The target is a nucleotidyltransferase domain-containing protein from Chloroflexota.

Target sequence: MNRDKLWARLRAIAQRIRAAHSGVQDVRVFGSIARGDHVGTSDVDILIILTDAPEQNLPADRIERSLLFYRYFDLPIGVDLLVYTASELEHKTPFLSRIYAESIPL

Starting minibinder sequence: MLEEAIEKVLENPEKRELALEIVRELLRRILGPEEVAGFSEEELEEYVEPVYYRVAFRVRVGRSTEREERFLRAIDEAIEEVRRQ

Structure prediction before any mutation:
């Protein structure tokens, strides 16, 4: 999948997620795709930011939330998800601060 | 309980080396190799927890490596040990 087609698919997926889940504040890419050095078979790194009071039908467990959103990424390449609330992101380690700063909104 | 389990894993030299290699590999992909090359082992230890969650996700979706699975098992075994205390 070429780079432009991948970005278009990711933006369409992000729109579907935001439309289906009012508690999703932002959907962003990070890692190699955000740096511009992604190769066609590399995994894509996605950050999903939730409001602090997400909709009641979202799981409380972090891994289960990631699995719920994973179903939207019908792509021929691997996708790794990080899901955090806005509060969790503000109290973040240096890791999360760096990821957010380098990420690009979809 | 996860924090205590990570401390137990980091106390075992072989498990610690596995954990740090997994952390380096995933951080290189996320932050780029040049930045990660500058991290001390103590700095890498601070990332074991977020990397654990990322590996757990990768295992659940079937995209983990054998080494990532060994890392996850080491942490999960330590969690069980902490729970029994």
């Amino acid at each position: 999948m070429n780079r432009d087609k991948l970005w278009a698919r990711l933006r369409a997926i992000a729109q579907r997620i935001r439309a289906a889940h009012s508690g999703v504040q932002d959907v962003r890419v990070f890692g190699s795709i955000a740096r511009g050095d992604h190769v066609g078979t590399s995994d894509v790194d996605i950050l999903i930011i939730l409001t602090d009071a997400p909709e009641q039908n979202l799981p409380a467990d972090r891994i289960e939330r990631s699995l719920l959103f994973y179903r939207y990424f019908d792509l021929p390449i691997g996708v790794d998800l990080l899901v955090y609330t806005a509060s969790e992101l503000e109290h973040k380690t240096p890791f999360l601060s760096r990821i957010y700063a380098e990420s690009i909104p979809l | 309980m996860l924090e205590e389990a990570i401390e137990k894993v980091l106390e075992n030299p072989e498990k610690r080396e596995l954990a740090l290699e997994i952390v380096r590999e995933l951080l290189r992909r996320i932050l780029g190799p040049e930045e990660v090359a500058g991290f001390s082992e103590e700095e890498l230890e601070e990332y074991v927890e977020p990397v654990y969650y990322r590996v757990a996700f990768r295992v659940r979706v079937g995209r983990s490596t054998e080494r990532e699975e060994r890392f996850l098992r080491a942490i999960d075994e330590a969690i069980e040990e902490v729970r029994r205390q």

All structures and outcomes here are computed predictions, and none was measured in an experiment.

Round 1 tried E35K in the binder's third helix, where the glutamate formed a salt bridge with target R98. Predicted binding was essentially unchanged, so the starting design was kept. The lysine only grazed target R98 and E102, while binder F39 and Y47 picked up contacts with R98, perhaps offsetting the lost bridge.

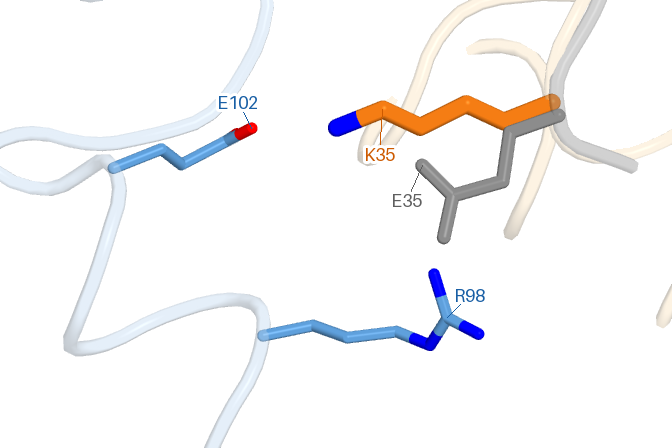
E35K is shown with target R98 and E102, the old side chain in gray, the new one in orange and target residues in blue. Here and below, any dashes link polar atoms that lie close in one sampled model; the text counts only contacts that most of the models share.

Round 2 made the change L31F in helix 2, where the leucine rested against target R98. The predicted effect was positive, and this became the best design so far. The phenylalanine reached target F95 and I99 as well as R98, suggesting that the larger ring covered this greasy patch more fully.

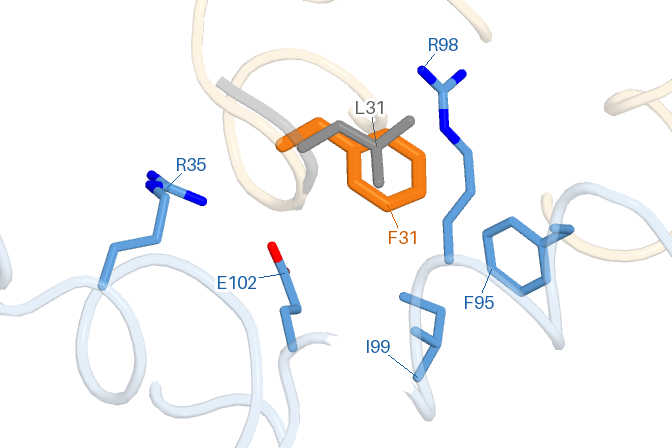
L31F is shown with target F95, R98 and I99.

Round 3 tested R63Y in a binder loop. The arginine had salt bridges to target D43 and D80, touched G78 and hydrogen-bonded to the V79 backbone. The variant was expected to be a weaker binder and was dropped. Tyrosine kept the G78 and V79 contacts and added a hydrogen bond to target Y70, but lost the bridges. This acidic site probably favors a positive charge.

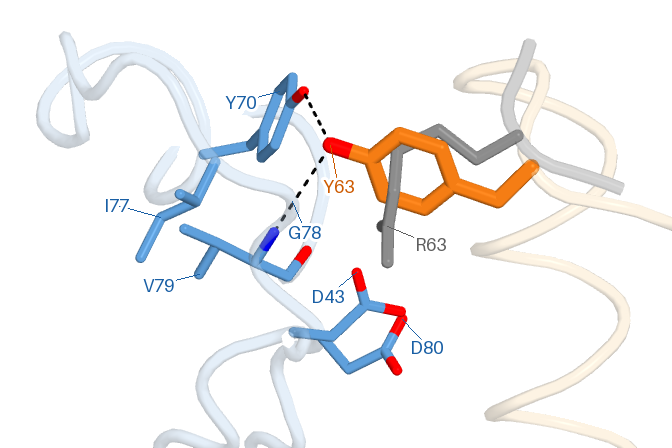
R63Y is shown with target D43, Y70, G78, V79 and D80.

In round 4, V61T altered a helix 4 valine that leaned on target Y70. It scored level with the best design so far and was not kept. Threonine, similar in shape, still met Y70, so a hydroxyl seemed tolerable here.

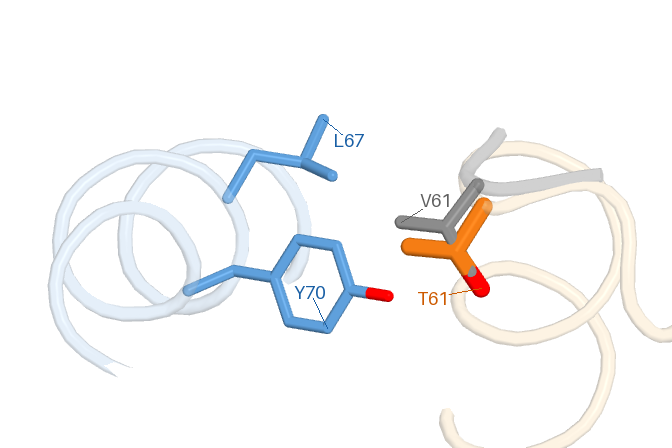
V61T is shown with target L67 and Y70.

Round 5 introduced R29F in helix 2, replacing an arginine that lay against target D43 and paired with the charges of D43 and D80. The predicted effect was neutral, and arginine stayed. Phenylalanine kept the contact with D43 without any salt bridge, so this charge appeared more dispensable than that of binder R63.

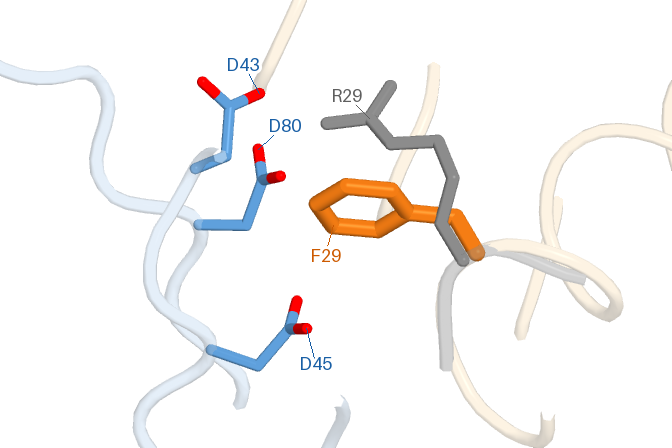
R29F is shown with target D43, D45 and D80.

Round 6 tried P50G in helix 4, where the proline sat against target F95. By the model, the variant was more likely to bind, and it was carried forward. Glycine only brushed target Y84 and F95, and binder F31 lost touch with F95. However, binder E46 now met target P94, and binder Y53 hydrogen-bonded to target R62. Removing a rigid proline may have let the helix settle differently.

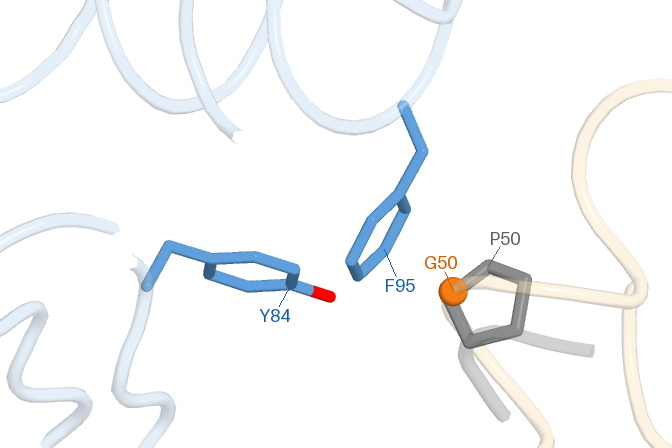
P50G is shown with target Y84 and F95.

Round 7 combined F39D, A56I and R60T. The loop residue F39 had skimmed target R98. In helix 4, A56 touched target I63, while R60 lay against target L67 and formed a salt bridge with E64. The predicted effect was strongly negative, and all three were discarded. D39 made no lasting contact, I56 still met I63, and T60 kept L67 but lost the bridge. That loss or crowding at position 56 could have contributed, but no change was tested alone.

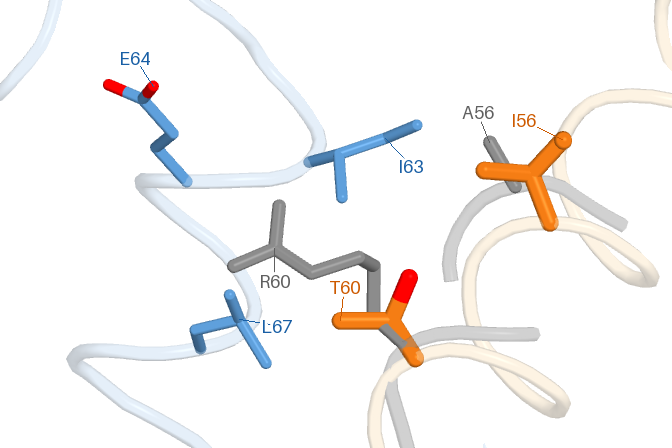
R60T and A56I are shown with target I63, E64 and L67.

Round 8 tested E35N, replacing the glutamate that touched target R98 and paired with its charge. Predicted binding hardly moved, so E35 remained. The asparagine hydrogen-bonded to R98 through its backbone. Together with E35K, this suggested that the salt bridge was optional.

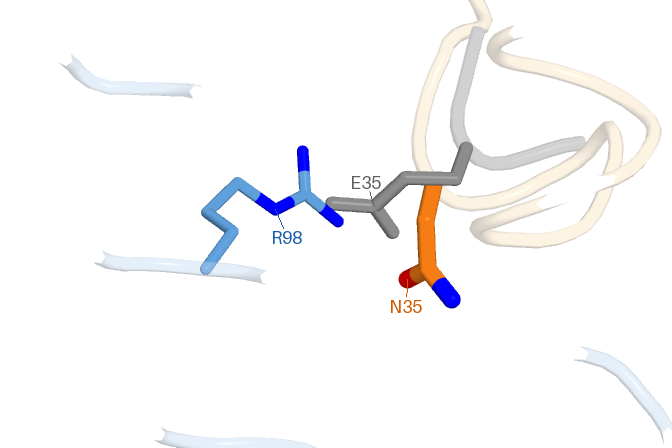
E35N is shown with target R98.

Round 9 brought together R29E, V51R and R63A. Binder R29 had by then only a faint contact with target R35, and V51 in helix 4 a faint one with target F95. R63 bridged target D43 and D80 and held on to G78 and V79. The variant scored far below the best design so far and was set aside. The model could not place it reliably, leaving its contacts unknown. Removing positive charge and adding negative charge near the target's aspartates was a plausible cause, as was putting arginine beside F95.

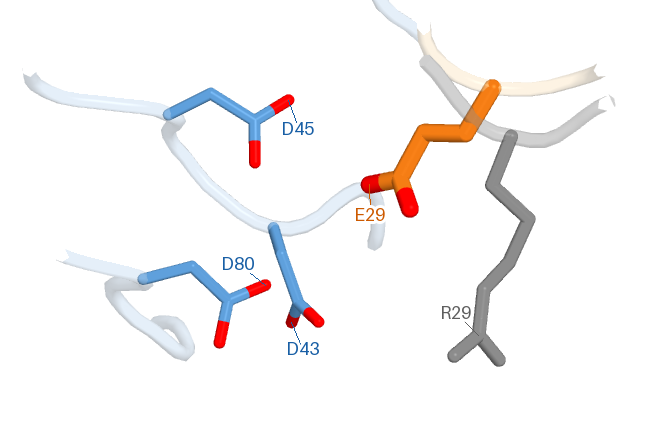
R29E is shown with target D43, D45 and D80.

In round 10, L2I changed a helix 1 residue that had no persistent contact with the target. The variant was about equally likely to bind, by the model, and was not adopted. Isoleucine also stayed clear of the target, which probably explained the indifference.

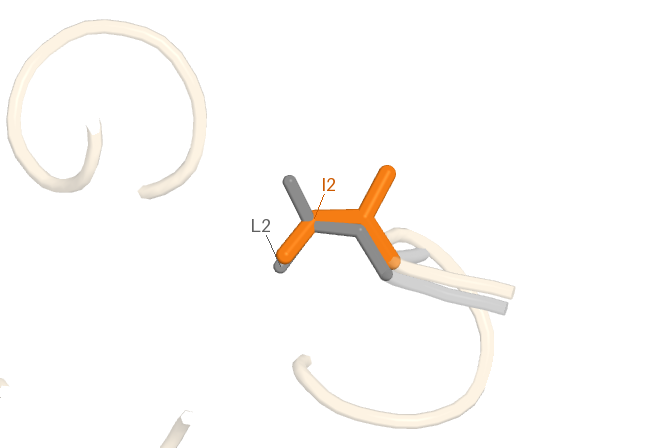
L2I is shown with no target residue near enough to draw.

Round 11 made the change F57Q in helix 4, where the ring nestled among target S66, L67, Y70, D80 and L81. The predicted effect was negative, so F57 was retained. Glutamine touched L81 and hydrogen-bonded to S66 and the L81 backbone, but lost L67, Y70 and D80. The new polar bonds apparently could not replace a ring filling this largely hydrophobic pocket.

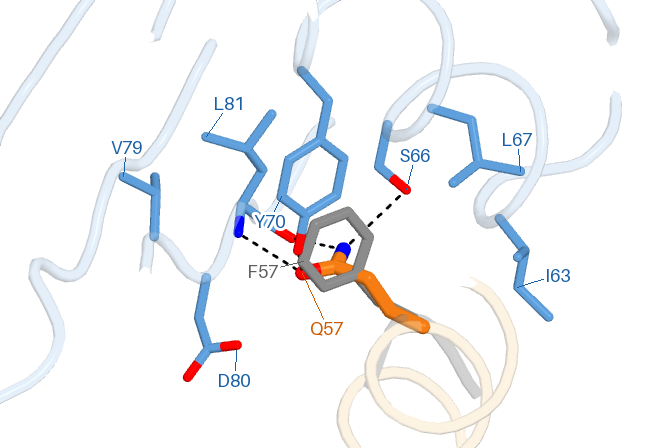
F57Q is shown with target S66, L67, Y70, D80 and L81.

Round 12 tried E17R, at a helix 2 position that did not engage the target. Predicted binding stayed much the same, and the change was left out. Arginine found no partner on the target either, so the charge reversal was probably too remote to matter.

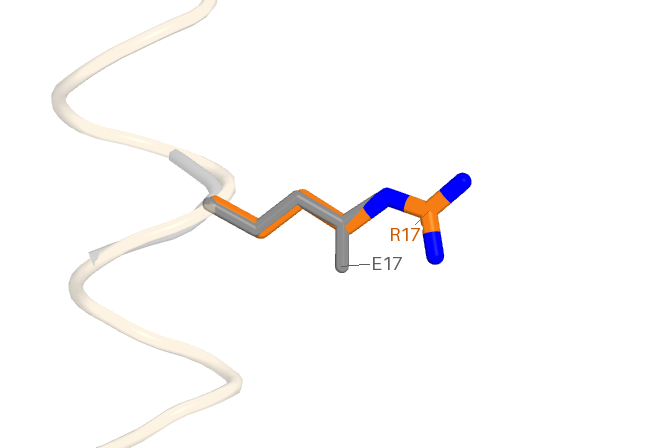
E17R is shown with no target residue within drawing range.

Round 13 combined I6V, V51I and I75L. Binder I6 in helix 1 and I75 in helix 5 had no regular target contacts, while V51 just reached target F95. This variant was expected to be a stronger binder, and all three changes were kept. V6 and L75 remained off the interface, whereas I51 sat firmly against F95. Its extra carbon may have helped, though effects of the other two changes on the fold could not be excluded.

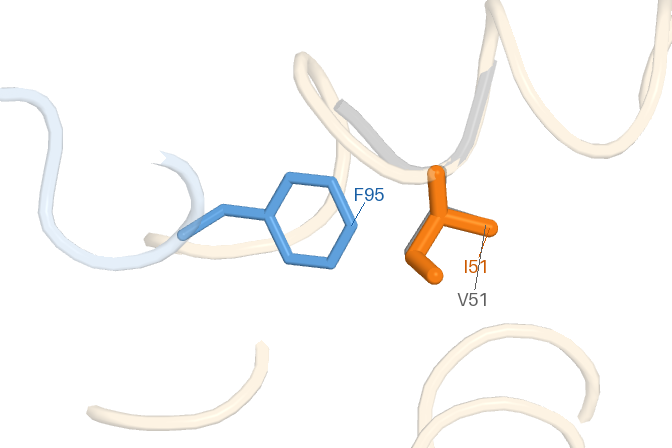
V51I is shown with target F95.

Round 14 tested V61I, at the valine beside target Y70. It scored on a par with the best design so far, which stayed in place. Isoleucine met Y70 just as valine and threonine had, suggesting some latitude in size. Elsewhere, binder R29 regained a bridge to target D80, and binder Y53 traded its hydrogen bond to target R62 for contact with I63.

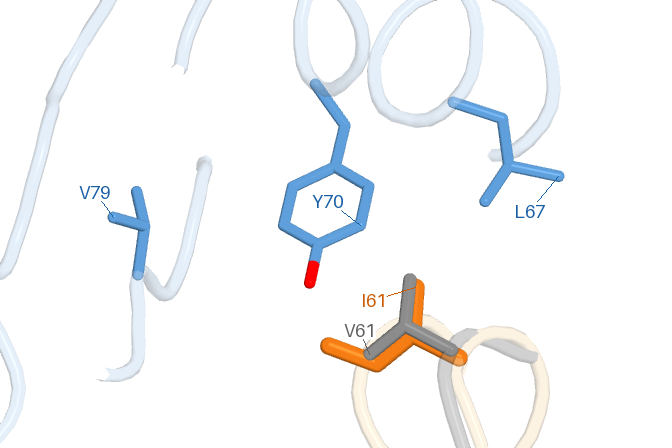
V61I is shown with target L67, Y70 and V79.

Round 15 joined L27I, A56G and R63P. Binder L27 in helix 2 touched target F95, A56 touched target I63, and R63 made its salt bridges and backbone hydrogen bond around target D43, V79 and D80. By the model, the variant was much less likely to bind, and it was rejected. No dependable binding arrangement emerged. Losing R63 fitted the earlier setbacks at that position, but glycine could also have loosened helix 4, and the individual effects were not separable.

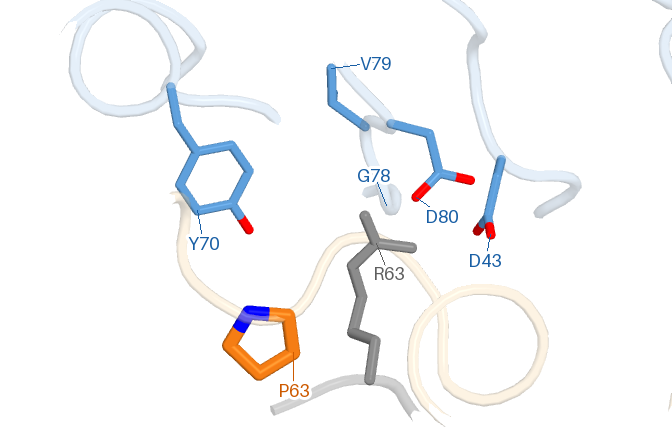
R63P is shown on the earlier design's pose, with target D43, Y70, G78, V79 and D80.

Round 16 introduced L26S in helix 2, where the leucine had no sustained contact with the target. The variant scored above the best design so far and took its place. Serine did not engage the target either, although binder R58 gained close contact with target D80. The effect may have been indirect, and the contacts did not clearly explain it.

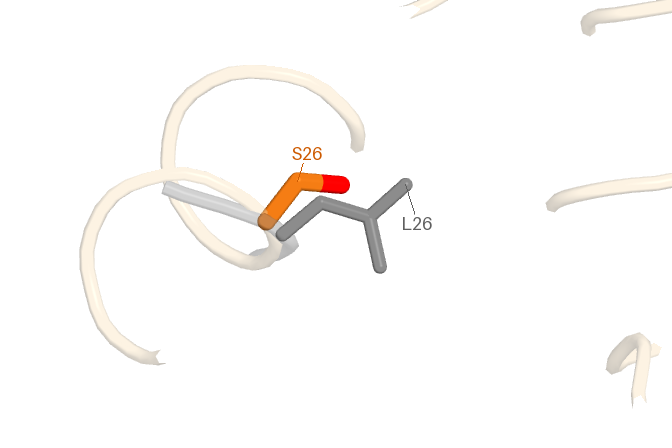
L26S is shown with no target residue close enough to include.

Round 17 tried F31N, replacing the ring that now lay across target R98, I99 and E102. It was expected to be a weaker binder, and F31 stayed. Asparagine retained only R98, and binder L27 lost target F95, despite new contacts from binder I30 and E46. As with leucine, a smaller side chain seemed to cover this surface less well.

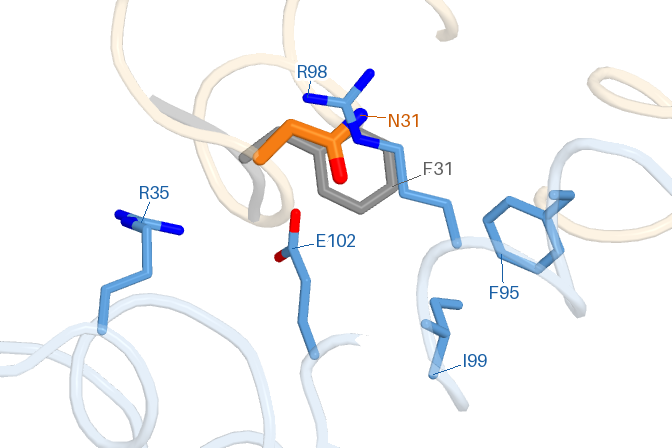
F31N is shown with target F95, R98, I99 and E102.

The best design overall came from round 16 and carried I6V, L26S, L31F, P50G, V51I and I75L. It was expected to be a much stronger binder than the starting design, and its interface was modelled with confidence.

Final sequence: MLEEAVEKVLENPEKRELALEIVRESLRRIFGPEEVAGFSEEELEEYVEGIYYRVAFRVRVGRSTEREERFLRALDEAIEEVRRQ

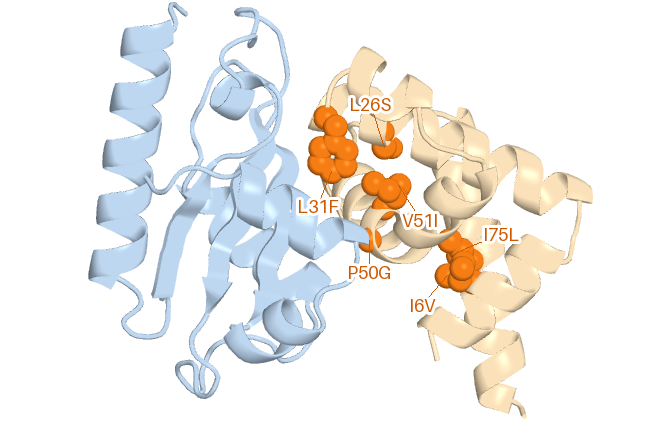
The final complex is shown with the target in pale blue, the binder in pale orange and the side chains that differ from the start as orange spheres.

For this target, the predictions favored aromatic rings at two binder positions: F57 in the pocket lined by target L67, Y70 and L81, and F31 across target R98, I99 and E102. Binder L27, I30, Y47 and I51 added hydrophobic cover around target F95, and glycine was preferred to proline at position 50. Target D43 and D80 called for positive charge, with the clearest evidence for binder R63. Binder R54 and R58 also formed salt bridges there but were never varied.

Binder positions 29, 35 and 61 tolerated the single changes tried, while the preference for serine at 26 remained unexplained. The predictions argued against small polar residues at 31 or 57 and against giving up R63, even for new hydrogen bonds. Binder A56 and R60, facing target I63, E64 and L67, were changed only in combinations, so the case for preserving them was more tentative.